Q: What is the target, and where does the binder sit?

A: The target is a ribonuclease H from Bacillaceae, an enzyme that cleaves RNA in RNA-DNA hybrids. The binder, a nanobody, is modelled against a patch of helices, strand and loops. Every structure and outcome here is computed, not measured.

Q: Here is the target: MLEVYVDGAASGNPGPSGAGVVIKNKQQFISHQFYLGVLSNHEAEIFAVIKALEICKKEFPHEILSIRSDSKLVVDMIEKEHTKNSVFQPLLKQILTDMQAFPHCFIKWIPDNQNKNADKLAREIILLHKDKLT

And the starting nanobody: QGQLVESGGGLVQPGGSLRLSCADAGDGFRYSAMAWYRQAPGKERELVARIYGIGFIYYADFVKGRFTISRDNAKSTLYLQMNSLKPEDTAMYYCAREEVDDSGEVNEYWGQGTRVTVSA

Computed backbone of the complex, before any changes:
Amino acid sequence: MLEVYVDGAASGNPGPSGAGVVIKNKQQFISHQFYLGVLSNHEAEIFAVIKALEICKKEFPHEILSIRSDSKLVVDMIEKEHTKNSVFQPLLKQILTDMQAFPHCFIKWIPDNQNKNADKLAREIILLHKDKLT
Amino acid sequence: QGQLVESGGGLVQPGGSLRLSCADAGDGFRYSAMAWYRQAPGKERELVARIYGIGFIYYADFVKGRFTISRDNAKSTLYLQMNSLKPEDTAMYYCAREEVDDSGEVNEYWGQGTRVTVSA
């Protein structure tokens, strides 16, 4: 079973956004970060899940995944398999489809203080992107 | 409150092509979700395609590879390339910018639409 920590961060709302992904088990500790462009806070959190699933489909297609997010909105819509938000509906459809690619794939809410590594990665890539623009 | 102006609609034969354009003067164009919707007479408005700020793209099932959404951030212009057009594609086509606020609600900004008619 892989523990997959995800966090989206935005510098402003909307603002420059990043995703942090930490994948770990007994043998592995893998970090990824992605610049996401300018997004709302909620979109950044959702795309962090999409990026994590994209990585895991490629690298760990036979693993059981425990995805961990500190976004109650994201966890709730995935667990309920439903959202009324028209912008989120296609993204949720993609997430649910990607989760079916694994033997089992779960999402779990975690508090912010248990997601610090993913948060740092997300904020770091925002800063690195700003340096490239200057 | 951006100003969205669609163009490129017209009359075309089945199997033909059109390229729709949507000029957006808004500051958030390149990073907002942008979408094409369509509405045929007597039907509800339906999503055709959406492009997200990150470049992720969604197409409605009826598109079946015939349409391509894209944008040119330098010109603040959204495009819909429509190929292999069918009579069923006859509709008013609308451009929308879709901004998500802090509460997770969507603020929508709409153009006036451009008419597409596919007629034998």

Numbering is sequential along each chain, with no antibody scheme. The baseline is the best design so far. Does R50T+Y52K lose or gain affinity against the start?

A: It loses a great deal of predicted affinity. In the binder's CDR2, Arg50 hydrogen-bonds to the target's Ser86 backbone, while Tyr52 lies against Phe47, Val87 and Leu91 and bonds to the Val87 backbone. The variant has no reliable pose, and neither mutation can be blamed alone.

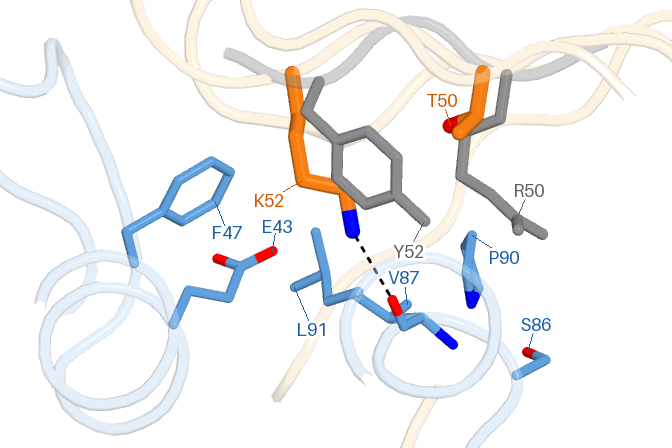
R50T+Y52K near target Phe47, Ser86 and Val87, with old side chains gray, new ones orange and target residues blue. In every panel, a dashed line is a polar contact in that particular model; the text follows the consensus of the predictions, so the two can differ.

Q: Would Y58D count as affinity-maturing?

A: No, predicted affinity erodes sharply. Tyr58 in CDR2 rests on target Pro90, and with aspartate the binder cannot be placed confidently. Aromatic rings stack well on proline, which a small carboxylate probably cannot imitate.

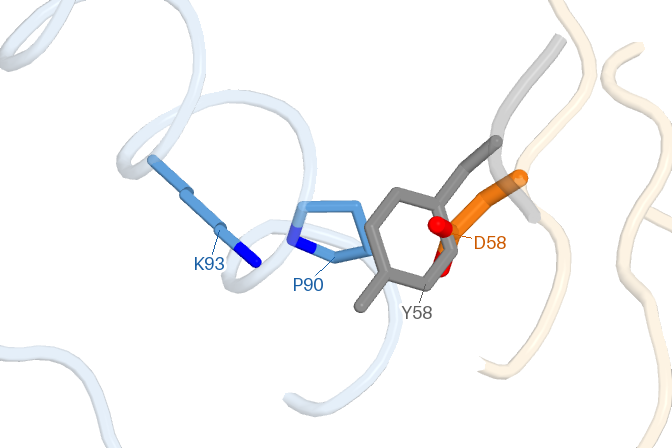
Y58D beside target Pro90 and Lys93.

Q: What is the expected outcome of R50M+V100W?

A: Probably unchanged binding, so the baseline stays. Met50 trades the bond to target Ser86 for contact with Pro90. In CDR3, Trp100 keeps valine's target partners Ser40, Val87 and Phe88 and adds His42 and Glu43. CDR2 gains packing elsewhere, but CDR3 loses backbone bonds to target His42 and Asn85, so the changes may cancel.

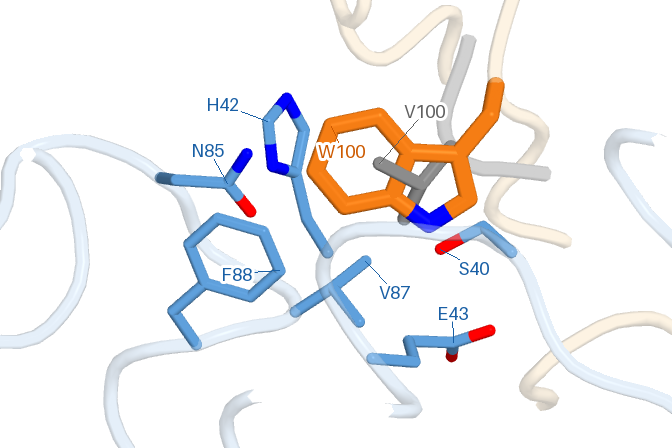
V100W among target Ser40, His42, Glu43, Val87 and Phe88.

Q: Give me a call on Y31S: keep, cut or indifferent?

A: Keep; predicted binding improves, making this the baseline. Tyrosine and serine at this CDR1 position both touch target Val38, and framework Asp61 loses its salt bridge to target Lys93. The contacts don't explain the gain.

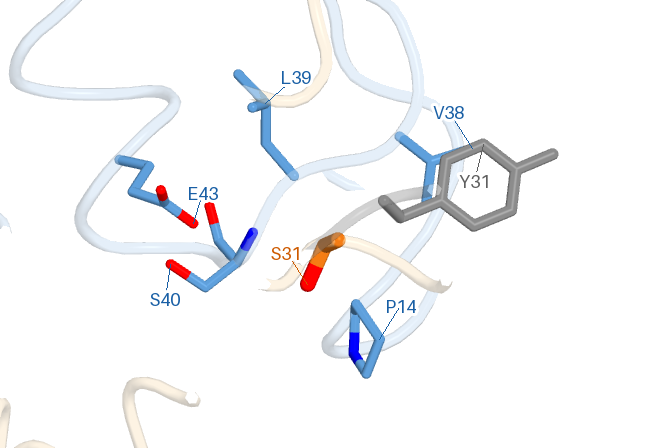
Y31S near target Pro14 and Val38, with the old binder laid onto the new pose.

Q: Does Y52T+D102Q strengthen binding?

A: No, modelled binding gets far weaker, with no dependable pose. The pair replaces both the Tyr52 ring and CDR3's Asp102, which hydrogen-bonds to target Asn13 and, through its backbone, to His42. Threonine may be too short for tyrosine's hydrophobic patch, though this step doesn't separate the mutations.

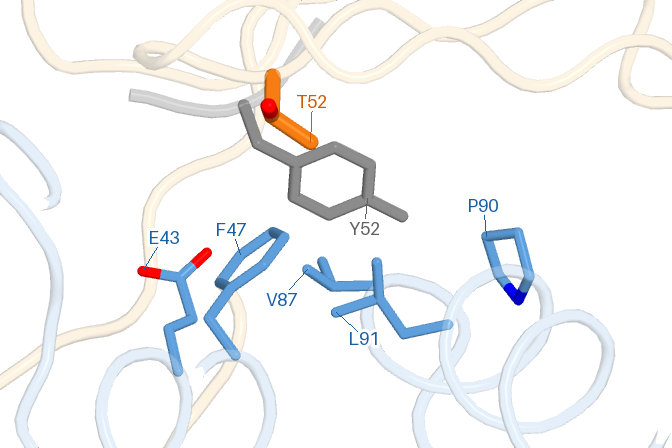
Y52T facing target Phe47, Val87 and Leu91.

Q: Say what Y58D does to the interaction with Ser31 in place.

A: It loosens the predicted interaction. Asp58 still meets target Pro90, and binder Val100 picks up target Ser40 and Glu43, but this apparently cannot replace a broad ring.

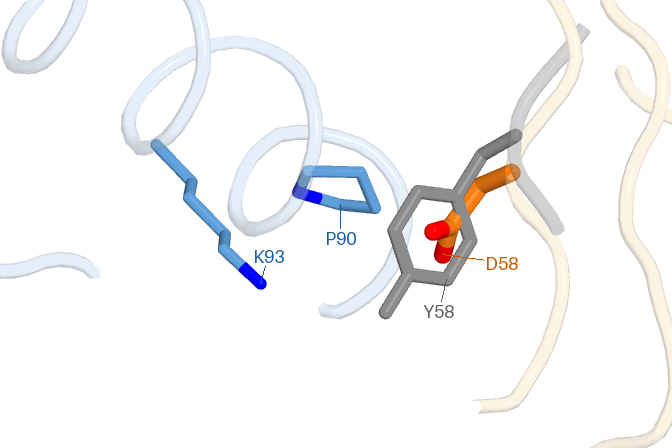
Y58D next to target Pro90 and Lys93.

Q: Does R30F lose or gain affinity?

A: It is predicted to lose affinity. Arg30 in CDR1 leans on target Pro14, whereas phenylalanine only grazes Val38. Losing that support may outweigh a contact gained between binder Val100 and target Glu43.

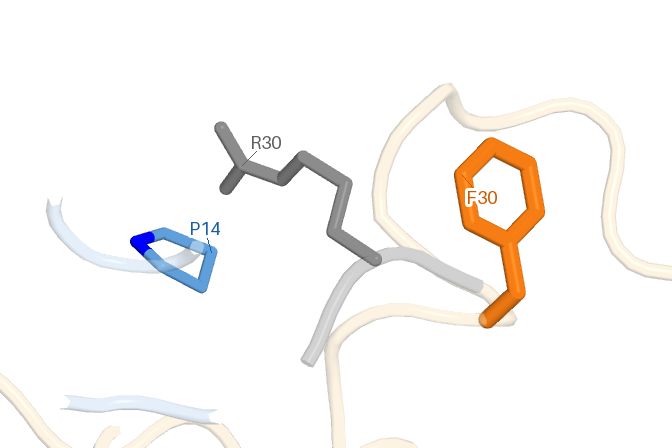
R30F near target Pro14.

Q: Would D102P mature affinity?

A: No, computed affinity stays flat, and Asp102 remains. Proline gives up the hydrogen bond to target Asn13 but preserves the backbone bond to His42, suggesting that the aspartate side chain is dispensable.

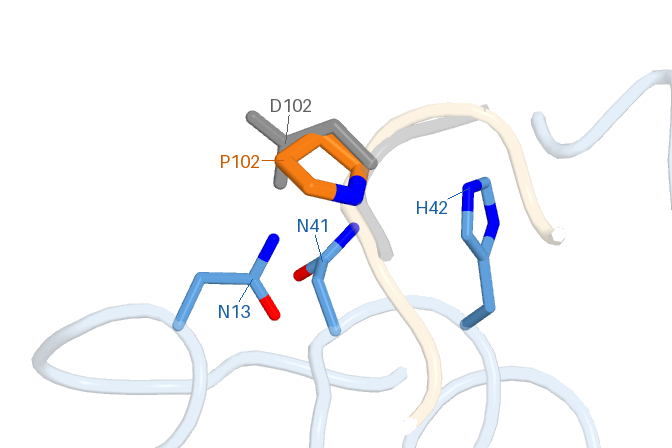
D102P beside target Asn13 and His42.

Q: What should I expect from I54T?

A: Probably improved binding, and it joins the baseline. Ile54 in CDR2 contacts target Leu36 and Phe47. Threonine keeps both and adds Leu39, while binder Val100 reaches target Glu43. The smaller branched side chain may settle better against the strand.

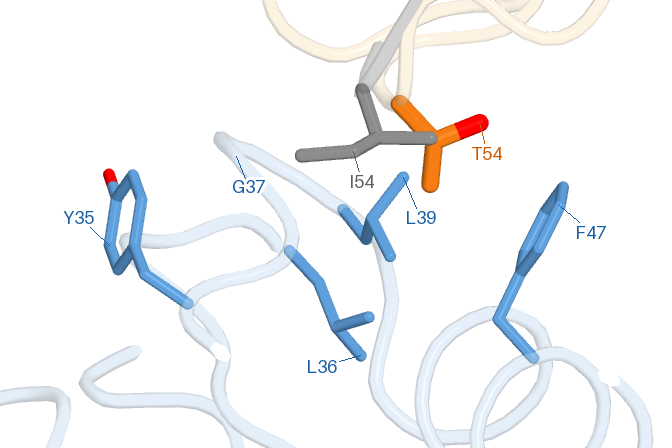
I54T among target Leu36, Leu39 and Phe47.

Q: Keep, cut or indifferent on D102E+G104A?

A: Keep both; modelled binding improves. In CDR3, Glu102 drops the bond to target Asn13 and retains the backbone bond to His42. Ala104 preserves glycine's backbone bond to target Asn85 and now nestles against His42 and Phe88. That added methyl is a plausible cause, but the mutations come together.

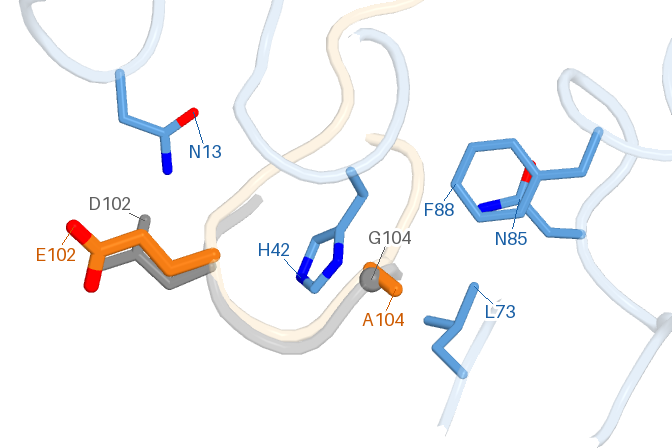
D102E+G104A near target Asn13, His42, Asn85 and Phe88.

Q: Does E102P strengthen binding?

A: No, predicted binding is about the same, so Glu102 stays. Both residues make the backbone bond to target His42, which again suggests that the main chain does the work here.

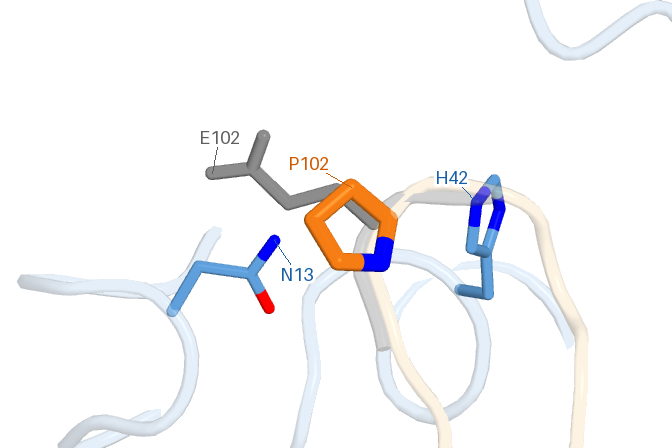
E102P beside target Asn13 and His42.

Q: What does A33P+R50S do to the interaction?

A: It tightens the modelled interaction, and both enter the baseline. Ala33 in CDR1 only brushes target Val87, while proline sits against Val87 and Glu43. Ser50 has no lasting contact, so arginine's bond to target Ser86 goes, but CDR3's Glu98 and Glu108 now bond to that serine. Binder Val100 lets go of target Ser40 and Glu43. Proline may fill a gap while serine makes room for CDR3, though neither is tested alone.

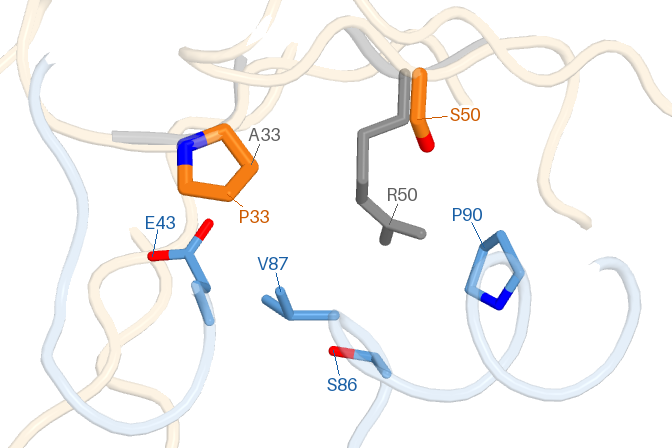
A33P+R50S near target Glu43, Ser86 and Val87.

Q: On this baseline, does Y58D lose or gain affinity?

A: It loses predicted affinity. Asp58 still touches target Pro90, as binder Phe56 now does too. However, binder Glu108 loses its bond to target Ser86, and the salt bridge from binder Asp61 to target Lys93, present again in this baseline, breaks.

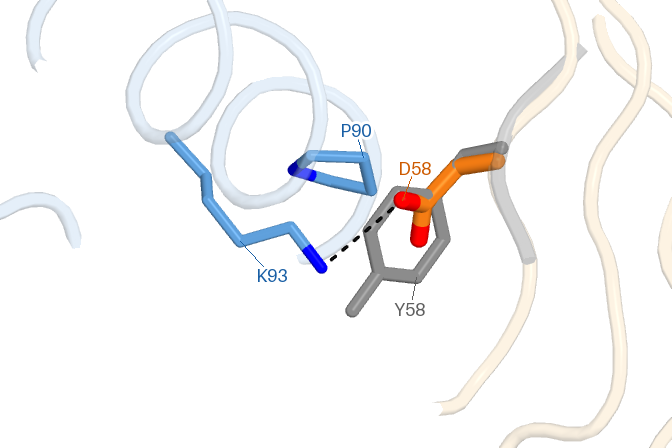
Y58D with target Pro90 and Lys93.

Q: Would Y52G be an affinity-maturing mutation?

A: No, computed affinity erodes severely, and no trustworthy pose emerges. Glycine has no side chain to cover target Phe47, Val87 and Leu91. This step isolates Tyr52 and supports its role as an anchor.

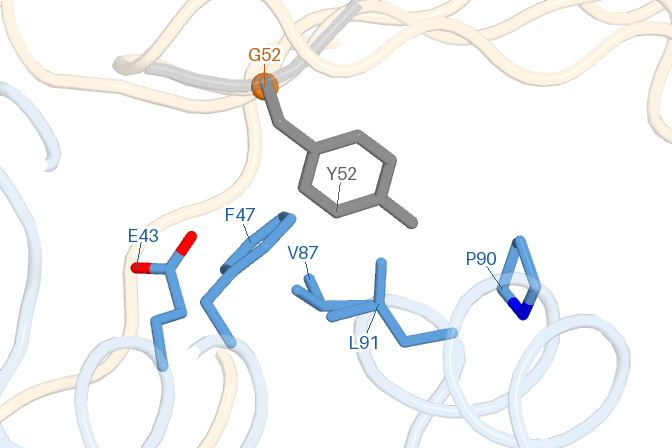
Y52G near target Phe47, Val87 and Leu91, with the variant laid onto the earlier design's pose.

Q: What is the expected outcome of G53E+F56Q?

A: Probably much diminished binding. In CDR2, Gly53 skims the target strand from Leu36 to Leu39, and glutamate presses on Gly37, Val38 and Leu39. Binder Phe56 covers target Phe47, Leu91 and Gln94; glutamine keeps Phe47 and hydrogen-bonds to Gln94 but loses Leu91. Binder Tyr52 also stops packing against target Val87. Crowding at the strand, lost aromatic cover or both could be responsible.

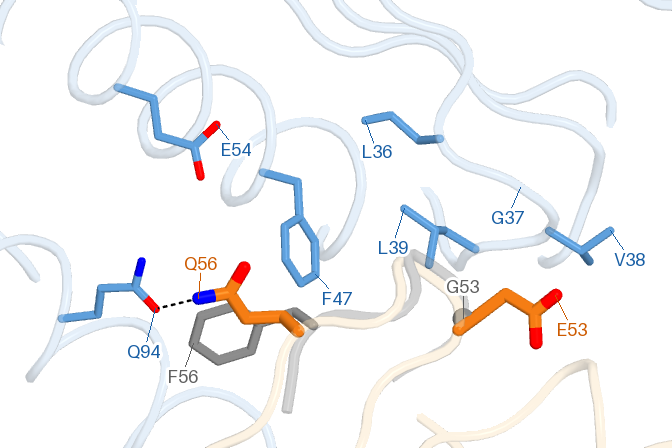
G53E+F56Q near target Gly37, Val38, Leu39, Phe47 and Gln94.

Q: Your call on Y58E: keep, cut or indifferent?

A: Cut; predicted binding worsens greatly. Glu58 touches target Pro90 and forms a salt bridge with Lys93, while binder Glu108 loses its bond to target Ser86. A charge pair seems a poor exchange for the ring.

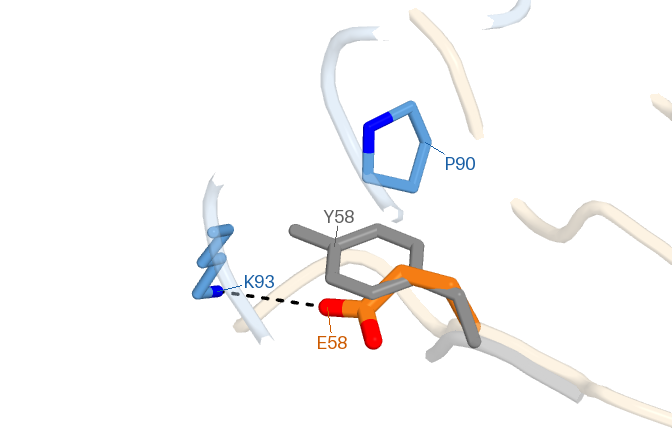
Y58E beside target Pro90 and Lys93.

Q: Does Y58D+A104G strengthen binding?

A: No, modelled binding gets weaker. Asp58 keeps contact with target Pro90 and pairs with Lys93. Gly104 retains the backbone bond to target Asn85 but loses His42 and Phe88. Y58D alone is already unfavorable, so glycine's share is unclear.

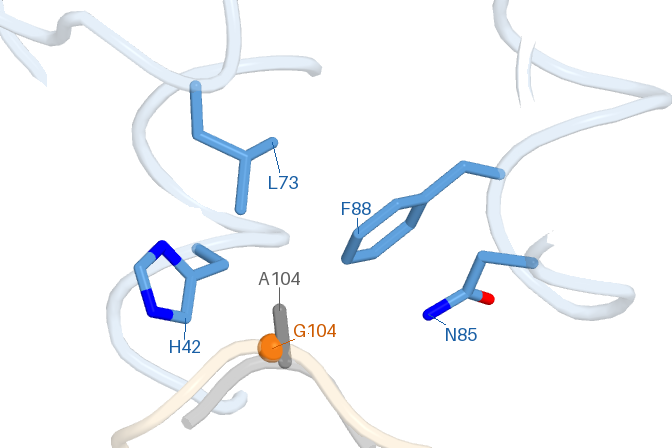
A104G near target His42, Asn85 and Phe88.

Q: Which design is best overall?

A: The one carrying Y31S+A33P+R50S+I54T+D102E+G104A. It is predicted to bind far better than the start, with a confidently modelled interface.

Its sequence is: QGQLVESGGGLVQPGGSLRLSCADAGDGFRSSPMAWYRQAPGKERELVASIYGTGFIYYADFVKGRFTISRDNAKSTLYLQMNSLKPEDTAMYYCAREEVDESAEVNEYWGQGTRVTVSA

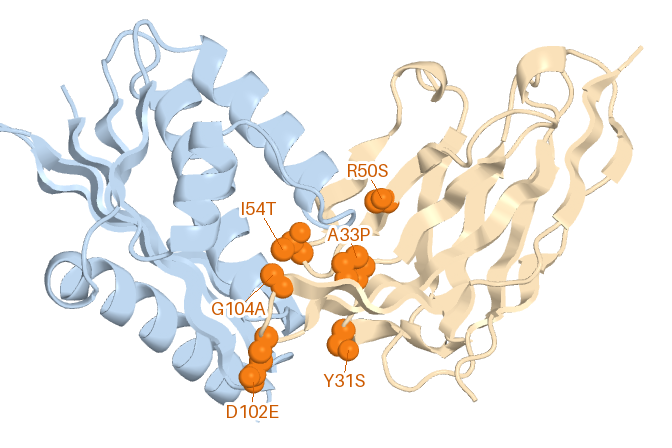
The final complex, with the target pale blue, the binder pale orange and side chains that differ from the start as orange spheres.

Q: What does this target want from a binder?

A: The predictions favor an aromatic CDR2: Tyr52 on target Phe47, Val87 and Leu91, Tyr58 on target Pro90, and probably Phe56 alongside, although it is never changed alone. Around that core they favor compact residues: Ser31, now against target Pro14, and Thr54 against the strand. With support only from paired mutations, they also favor a small Ser50, Pro33 on target Glu43 and Val87, and Ala104 on target His42 and Phe88.

CDR3 supplies backbone bonds to target His42 and Asn85, glutamates for Ser86 and valines for Val87. Binder position 102 tolerates aspartate, glutamate or proline. The predictions argue against phenylalanine at binder position 30, against stripping the ring from 52, and against an acidic residue at 58, even when it gains a salt bridge.